A nanobody against TonB, step by step

The target was the energy transducer TonB from Sphingobacterium, possibly a single domain of it: MINNLQLPTSKQIGKKEALGKYTFTVELDGSLSDIKVKDSIGYDIDAQIVKTLQFVKNWSVAEVNGVPTRIAYSLPIRIRFPEK

The starting nanobody, numbered sequentially rather than by an antibody scheme, was: QVQLVESGGGLAKPGGSLRLSCVATGTILSIWNVGWYRQAPGKDRELVAEILSNGRTNYADSVKGRFTISRDDAKNAVYLQMSDLKSEDTAVYYCNILLLLPGGVRAELEGYWGQGTRVTVSS

Predicted complex (target, then binder):
Amino acid sequence: MINNLQLPTSKQIGKKEALGKYTFTVELDGSLSDIKVKDSIGYDIDAQIVKTLQFVKNWSVAEVNGVPTRIAYSLPIRIRFPEK
Amino acid sequence: QVQLVESGGGLAKPGGSLRLSCVATGTILSIWNVGWYRQAPGKDRELVAEILSNGRTNYADSVKGRFTISRDDAKNAVYLQMSDLKSEDTAVYYCNILLLLPGGVRAELEGYWGQGTRVTVSS
């Protein structure tokens, strides 16, 4: 378990936010598998996002022609850096 | 595919009330943490209220006591009841799913932002 996430301040890095991208497969039971970092945010945040996604349940299962189908997904995620 | 649709905005006078709705397709909102955000012209989008999957709610100081977030599982919807509206509440309001990371950090699903619903409070 990662205890606390320490983010740089927006002043330290010169920006207020960052966008990461994460890919995964939605399984037929609504869980996520094969979770990967496609576009890294850094600052140890990517590991926390991957861990959080590992506990997601009941994601919408895709259907192709009415048949539940495993499908790969790309999810952009935004984080805001603290001011202080 | 997940889709979030905001509605219920409009024109209000100071002190008035509006109820915003966020309806989802492609997911069940009650399993997620859901936030209401607003973006005034020229400003960054800000979180104003959230309802966690366990039912706990949190509010920005600027709206605490005036706004109430709630959920209707049967309609797969999240609402923002806005009361005692002020001119500074004028903004486009959006809902989104958020992830709560350790340390209280909020992350947002960037690809799910809807069109929003405009609230104008004019004196």

All structures and outcomes here were computed rather than measured, and real binding may differ.

We began with L100D/A107I/G111R in the binder's CDR3, and predicted binding declined. The original residues had only grazed the target, L100 at T52, A107 along I77 to I79, and G111 at P76. The variant could not be placed reliably, perhaps because the loop had little tolerance for added charge or bulk. The starting design remained the incumbent.

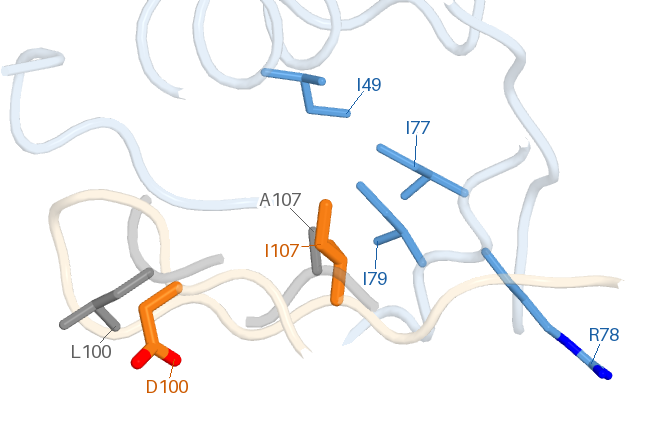
A107I and L100D near target I49, I77, R78 and I79, with old side chains gray, new ones orange and target residues blue. Dashes in these pictures mark polar contacts in a single prediction; the text follows the consensus of the predictions, so the two can differ.

With I31R in CDR1, the binder was predicted to bind better, and this became the incumbent. Both isoleucine and arginine rested against N58 in a target loop, so the contacts did not explain the gain. A polar side chain may simply have suited that polar neighbor better.

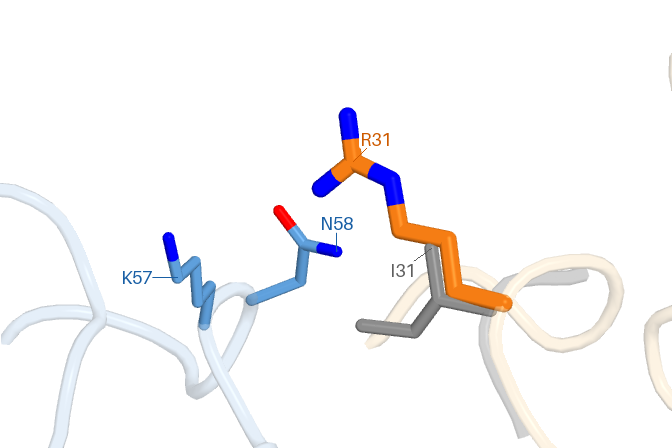
I31R beside target K57 and N58.

Next, N54D/E108V/E110D seemed to enhance predicted affinity, and all three substitutions were kept. Binder position 54, in CDR2, had no lasting contact either way. In CDR3, V108 gave up glutamate's salt bridge to target R80 but lay against R78 and retained the backbone hydrogen bond to it. D110 preserved glutamate's contacts with target L19 and P76, its backbone bond to P76 and its salt bridge to R78, while also nestling against R78. Valine favors extended backbones and may have suited this pairing with a target strand, though no substitution could be credited alone.

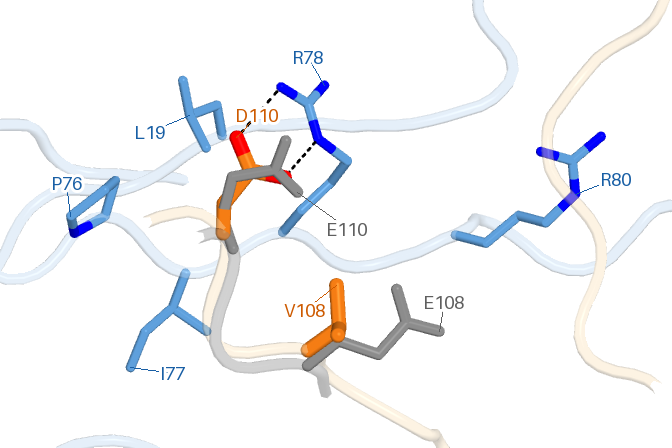
E110D and E108V with target L19, P76, I77, R78 and R80.

Judged against the incumbent, the L99F variant's modelled hold on the target was far looser. The CDR3 leucine had leaned on T52 in the target's helix, and with phenylalanine no dependable complex emerged. The site probably needed a particular shape, which a rigid ring could not supply.

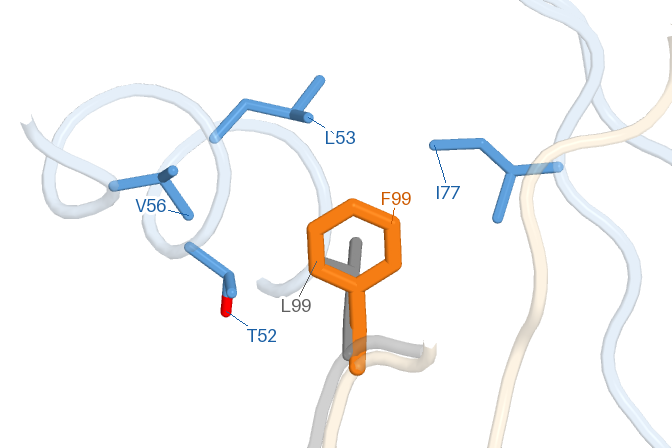
L99F, overlaid on the earlier design's pose, among target T52, L53, V56 and I77.

For L99V/L101D, the model expected binding to fall sharply, and it found no convincing arrangement. Valine shortened the binder side chain that had met target T52. Aspartate put a charge where L101 had nested among target I45, I49 and T52. Burying a carboxylate on so hydrophobic a surface is usually costly, but either change could have contributed.

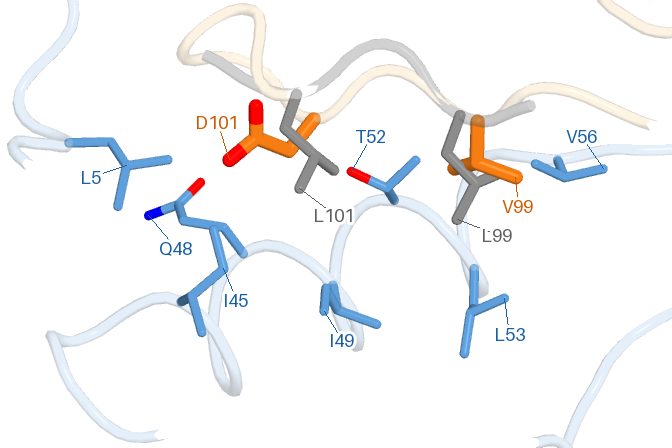
L101D and L99V, overlaid on the earlier design's pose, near target L5, I45, I49, T52 and L53.

When R106W was introduced into CDR3, predicted binding declined steeply. The arginine had only brushed target R78, I79 and R80, yet the variant had no trustworthy pose. Such light contacts could not explain the loss, and arginine may instead have mattered to the loop's own conformation.

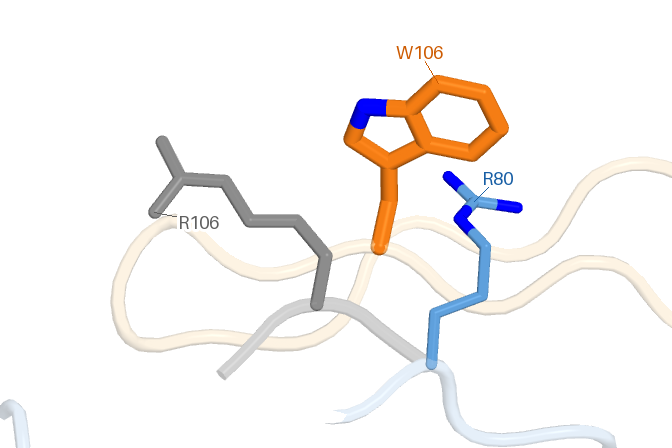
R106W near target R80.

With R31L/L101M/D110Q in place, the binder was predicted to bind much worse, and its position became uncertain. The substitutions removed the polar residue beside target N58, swapped the leucine on the target's helix for a more flexible chain, and neutralized the salt-bridge partner of target R78. Their effects could not be separated.

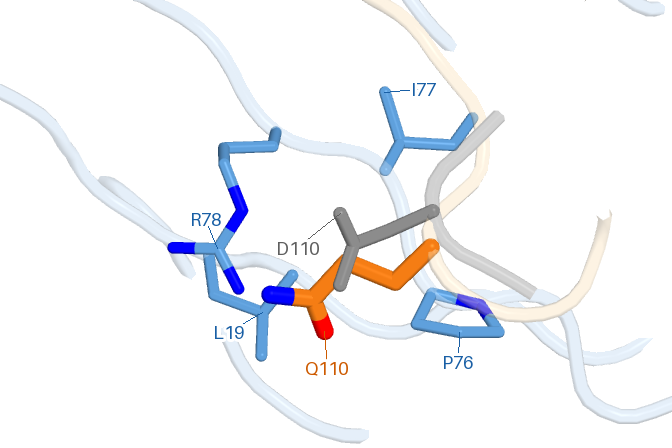
D110Q, overlaid on the earlier design's pose, with target L19, P76, I77 and R78.

G26H/P102M seemed to diminish predicted affinity, so the incumbent stayed. In CDR1, H26 kept glycine's backbone hydrogen bond to target S60. In CDR3, M102 kept proline's contacts with target N3 and Q48 and added a backbone bond to Q48. The contacts therefore did not account for the decline. Glycine and proline both shape loops in unusual ways, and losing either might have outweighed the added bond.

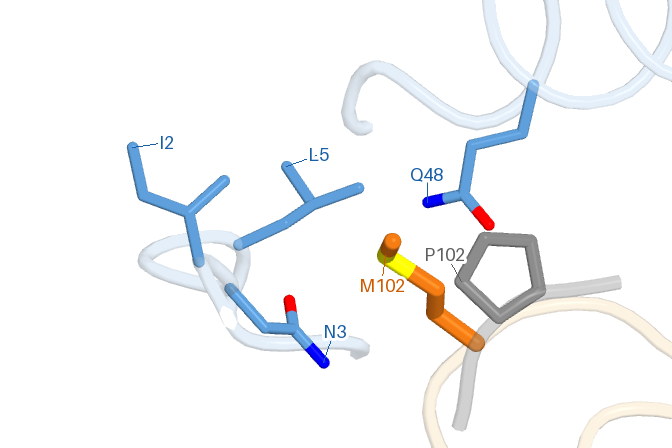
P102M with target I2, N3, L5 and Q48.

Judged against the incumbent, the R31Q/W32R variant had a firmer predicted hold, and it took over. In CDR1, Q31 still lay against target N58 and now also hydrogen-bonded to it. R32 kept tryptophan's contact with target V56, lost the one with W59, and formed hydrogen bonds to the backbone of K57 and N58. Elsewhere, binder L99 reached target L53 and binder G111 paired with the backbone of target P76, while the bond from binder G26 to target S60 disappeared. Arginine is well suited to exposed backbone carbonyls, and the two substitutions together may have seated CDR3 more snugly.

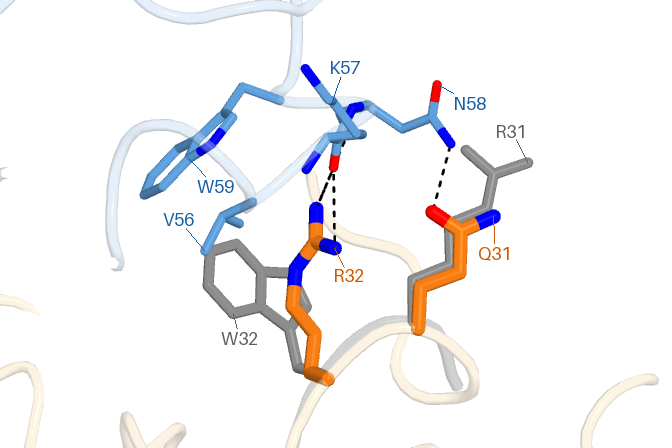
W32R and R31Q against target V56, K57, N58 and W59.

For L101M/R106Y, the model expected a large fall in binding and could not settle on a complex. Binder L101 had fitted against target I45, I49 and T52, while R106 had skimmed R78 to R80. Tyrosine may have repeated the trouble with tryptophan at 106, so methionine could not be judged separately.

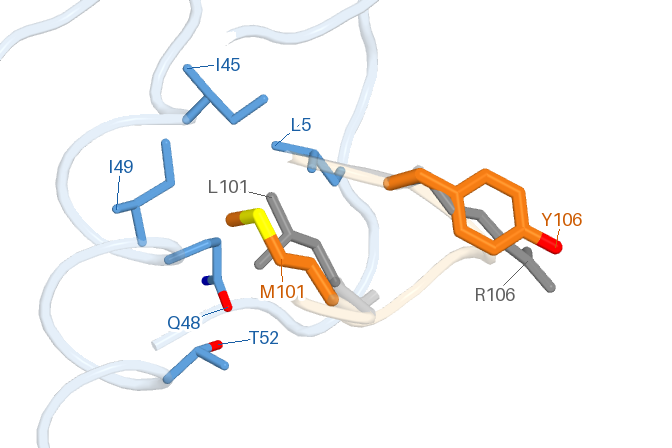
L101M and R106Y, overlaid on the earlier design's pose, near target L5, I45, Q48, I49 and T52.

When Q31T/R32Y was introduced, predicted binding dropped a long way. Binder T31 still touched target N58 and Y32 still touched V56, but their predecessors' hydrogen bonds were gone. So were the binder's L99 contact with target L53 and its G111 bond to P76, while its G26 bond to S60 returned. This reversal suggested that polar anchoring in CDR1 and the seating of CDR3 were linked.

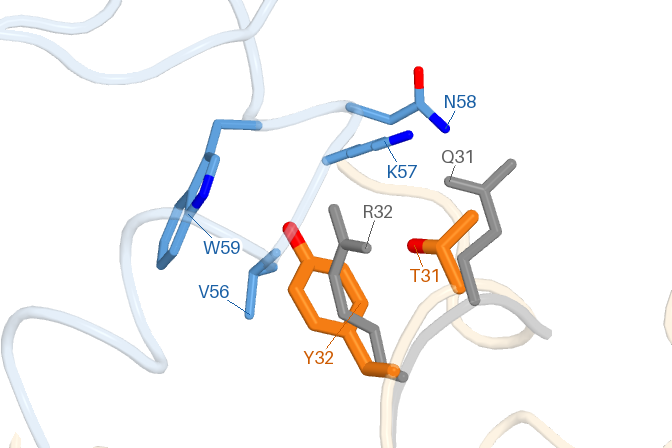
R32Y and Q31T against target V56, K57, N58 and W59.

With R32S/L99F/D110L in place, the binder was expected to bind far worse, and no credible pose remained. Serine probably lacked arginine's reach to the target backbone at K57 and N58, and leucine could not replace aspartate's salt bridge to target R78. L99F, facing the target's helix, had already fared badly alone.

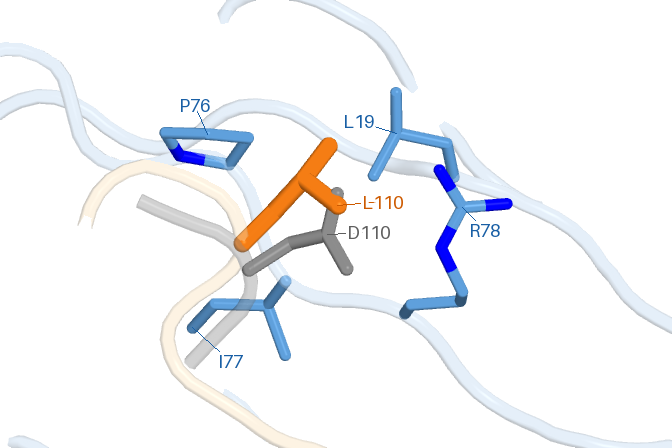
D110L, overlaid on the earlier design's pose, with target L19, P76, I77 and R78.

Y112K seemed to diminish predicted affinity greatly, leaving the binder's placement unresolved. This CDR3 tyrosine had lain against target W59 and L75. A broad aromatic face suits such hydrophobic neighbors, and a slender, charged lysine probably could not stand in for it.

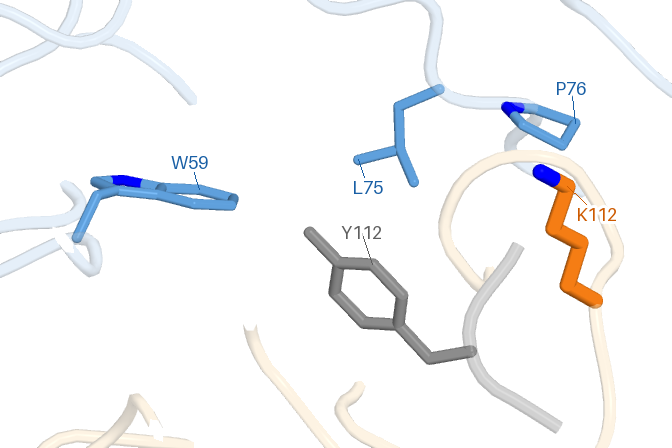
Y112K, overlaid on the earlier design's pose, with target W59, L75 and P76.

Judged against the incumbent, the R106V/D110V variant's predicted grip was much weaker, with no reliable complex. Binder R106 had made only glancing contact, whereas D110 had touched target L19 and P76 and paired its charge with R78. Valine could not form that salt bridge, although position 106 had also proved sensitive by itself.

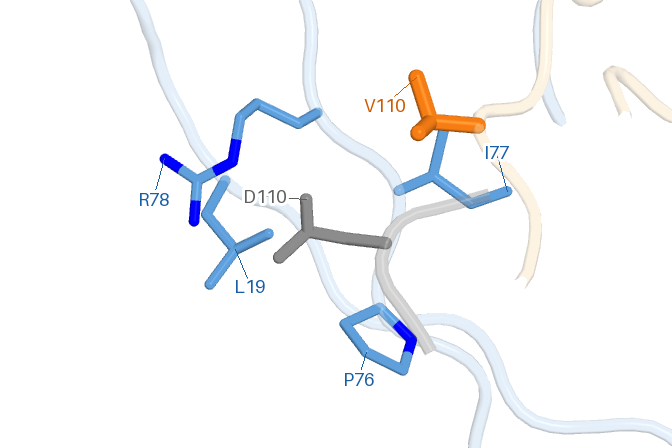
D110V, overlaid on the earlier design's pose, with target L19, P76, I77 and R78.

For A107Q/L109Y/D110I, the model expected binding to fall heavily, and the pose was again uncertain. All three binder residues had run alongside the target's strand, A107 lightly at I77 to I79, L109 against L75 and I77, and D110 bridging to R78. Crowding at 107 or 109 and the missing charge were all possible causes.

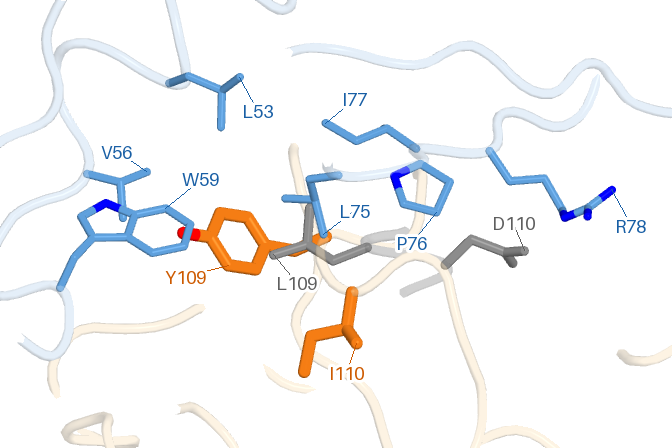
L109Y and D110I, overlaid on the earlier design's pose, near target W59, L75, P76, I77 and R78.

When R32G/L99I/Y112L was introduced, predicted binding declined severely. Binder G32 no longer engaged the target's V56 to N58 loop, I99 kept target T52 but lost L53, and L112 merely grazed target Y73 instead of covering W59 and L75. Binder L101 slid from target I45 and T52 toward Q48. The binder regained its G26 bond to target S60 and its V105 reached target P82, but these apparently did not compensate.

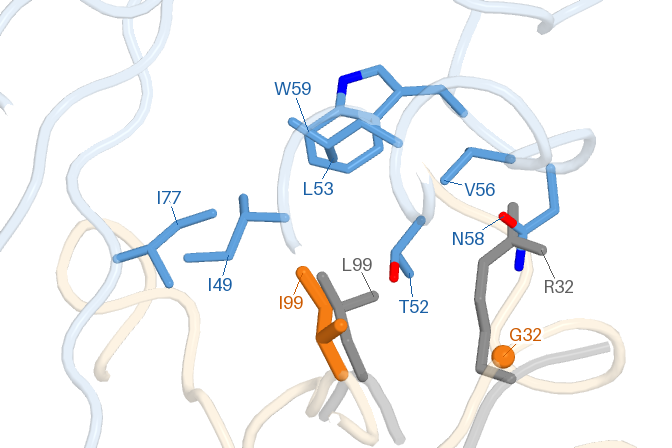
L99I and R32G near target T52, L53, V56, N58 and W59.

The best design overall was thus the incumbent established by R31Q/W32R. It differed from the start by I31Q/W32R/N54D/E108V/E110D and was predicted to bind far better, with a confidently modelled interface.

Its sequence was: QVQLVESGGGLAKPGGSLRLSCVATGTILSQRNVGWYRQAPGKDRELVAEILSDGRTNYADSVKGRFTISRDDAKNAVYLQMSDLKSEDTAVYYCNILLLLPGGVRAVLDGYWGQGTRVTVSS

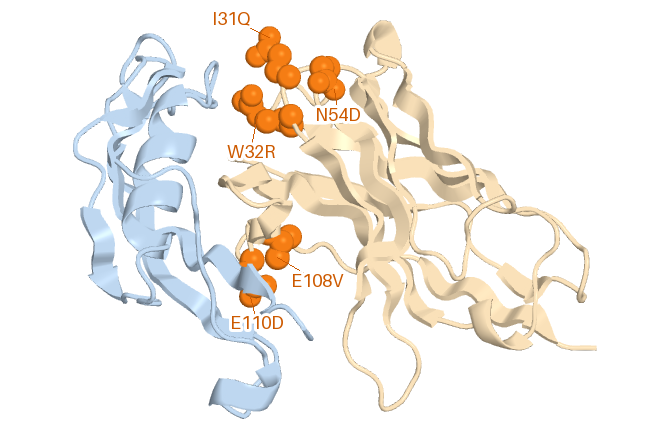
The whole final complex, with the target pale blue, the binder pale orange and side chains that differ from the start as orange spheres.

So what did this target want? The predictions favored a CDR3 whose backbone paired with target P76 and R78 through binder positions 108, 110 and 111, with an acid at 110 facing R78. They favored a hydrophobic surface alongside: binder L99 and L101 on the target's helix, V105 on target L5 and L7, L109 on L75 and I77, and an aromatic Y112 on W59 and L75. In CDR1, they favored the hydrogen-bonding pair Q31 and R32 for the target's V56 to N58 loop. The binder's framework added a salt bridge from D44 to target K16 and a backbone bond from R45 to target R80, neither of which was tested.

The clearest things to avoid, each tried alone, were phenylalanine at binder position 99, tryptophan at 106 and lysine at 112. Removing the acid at 110, or replacing L101, R32 or the loop's P102, also went with poorer predictions, though only in combination with other substitutions. And as R106 showed, a residue that scarcely met the target was not necessarily free to change.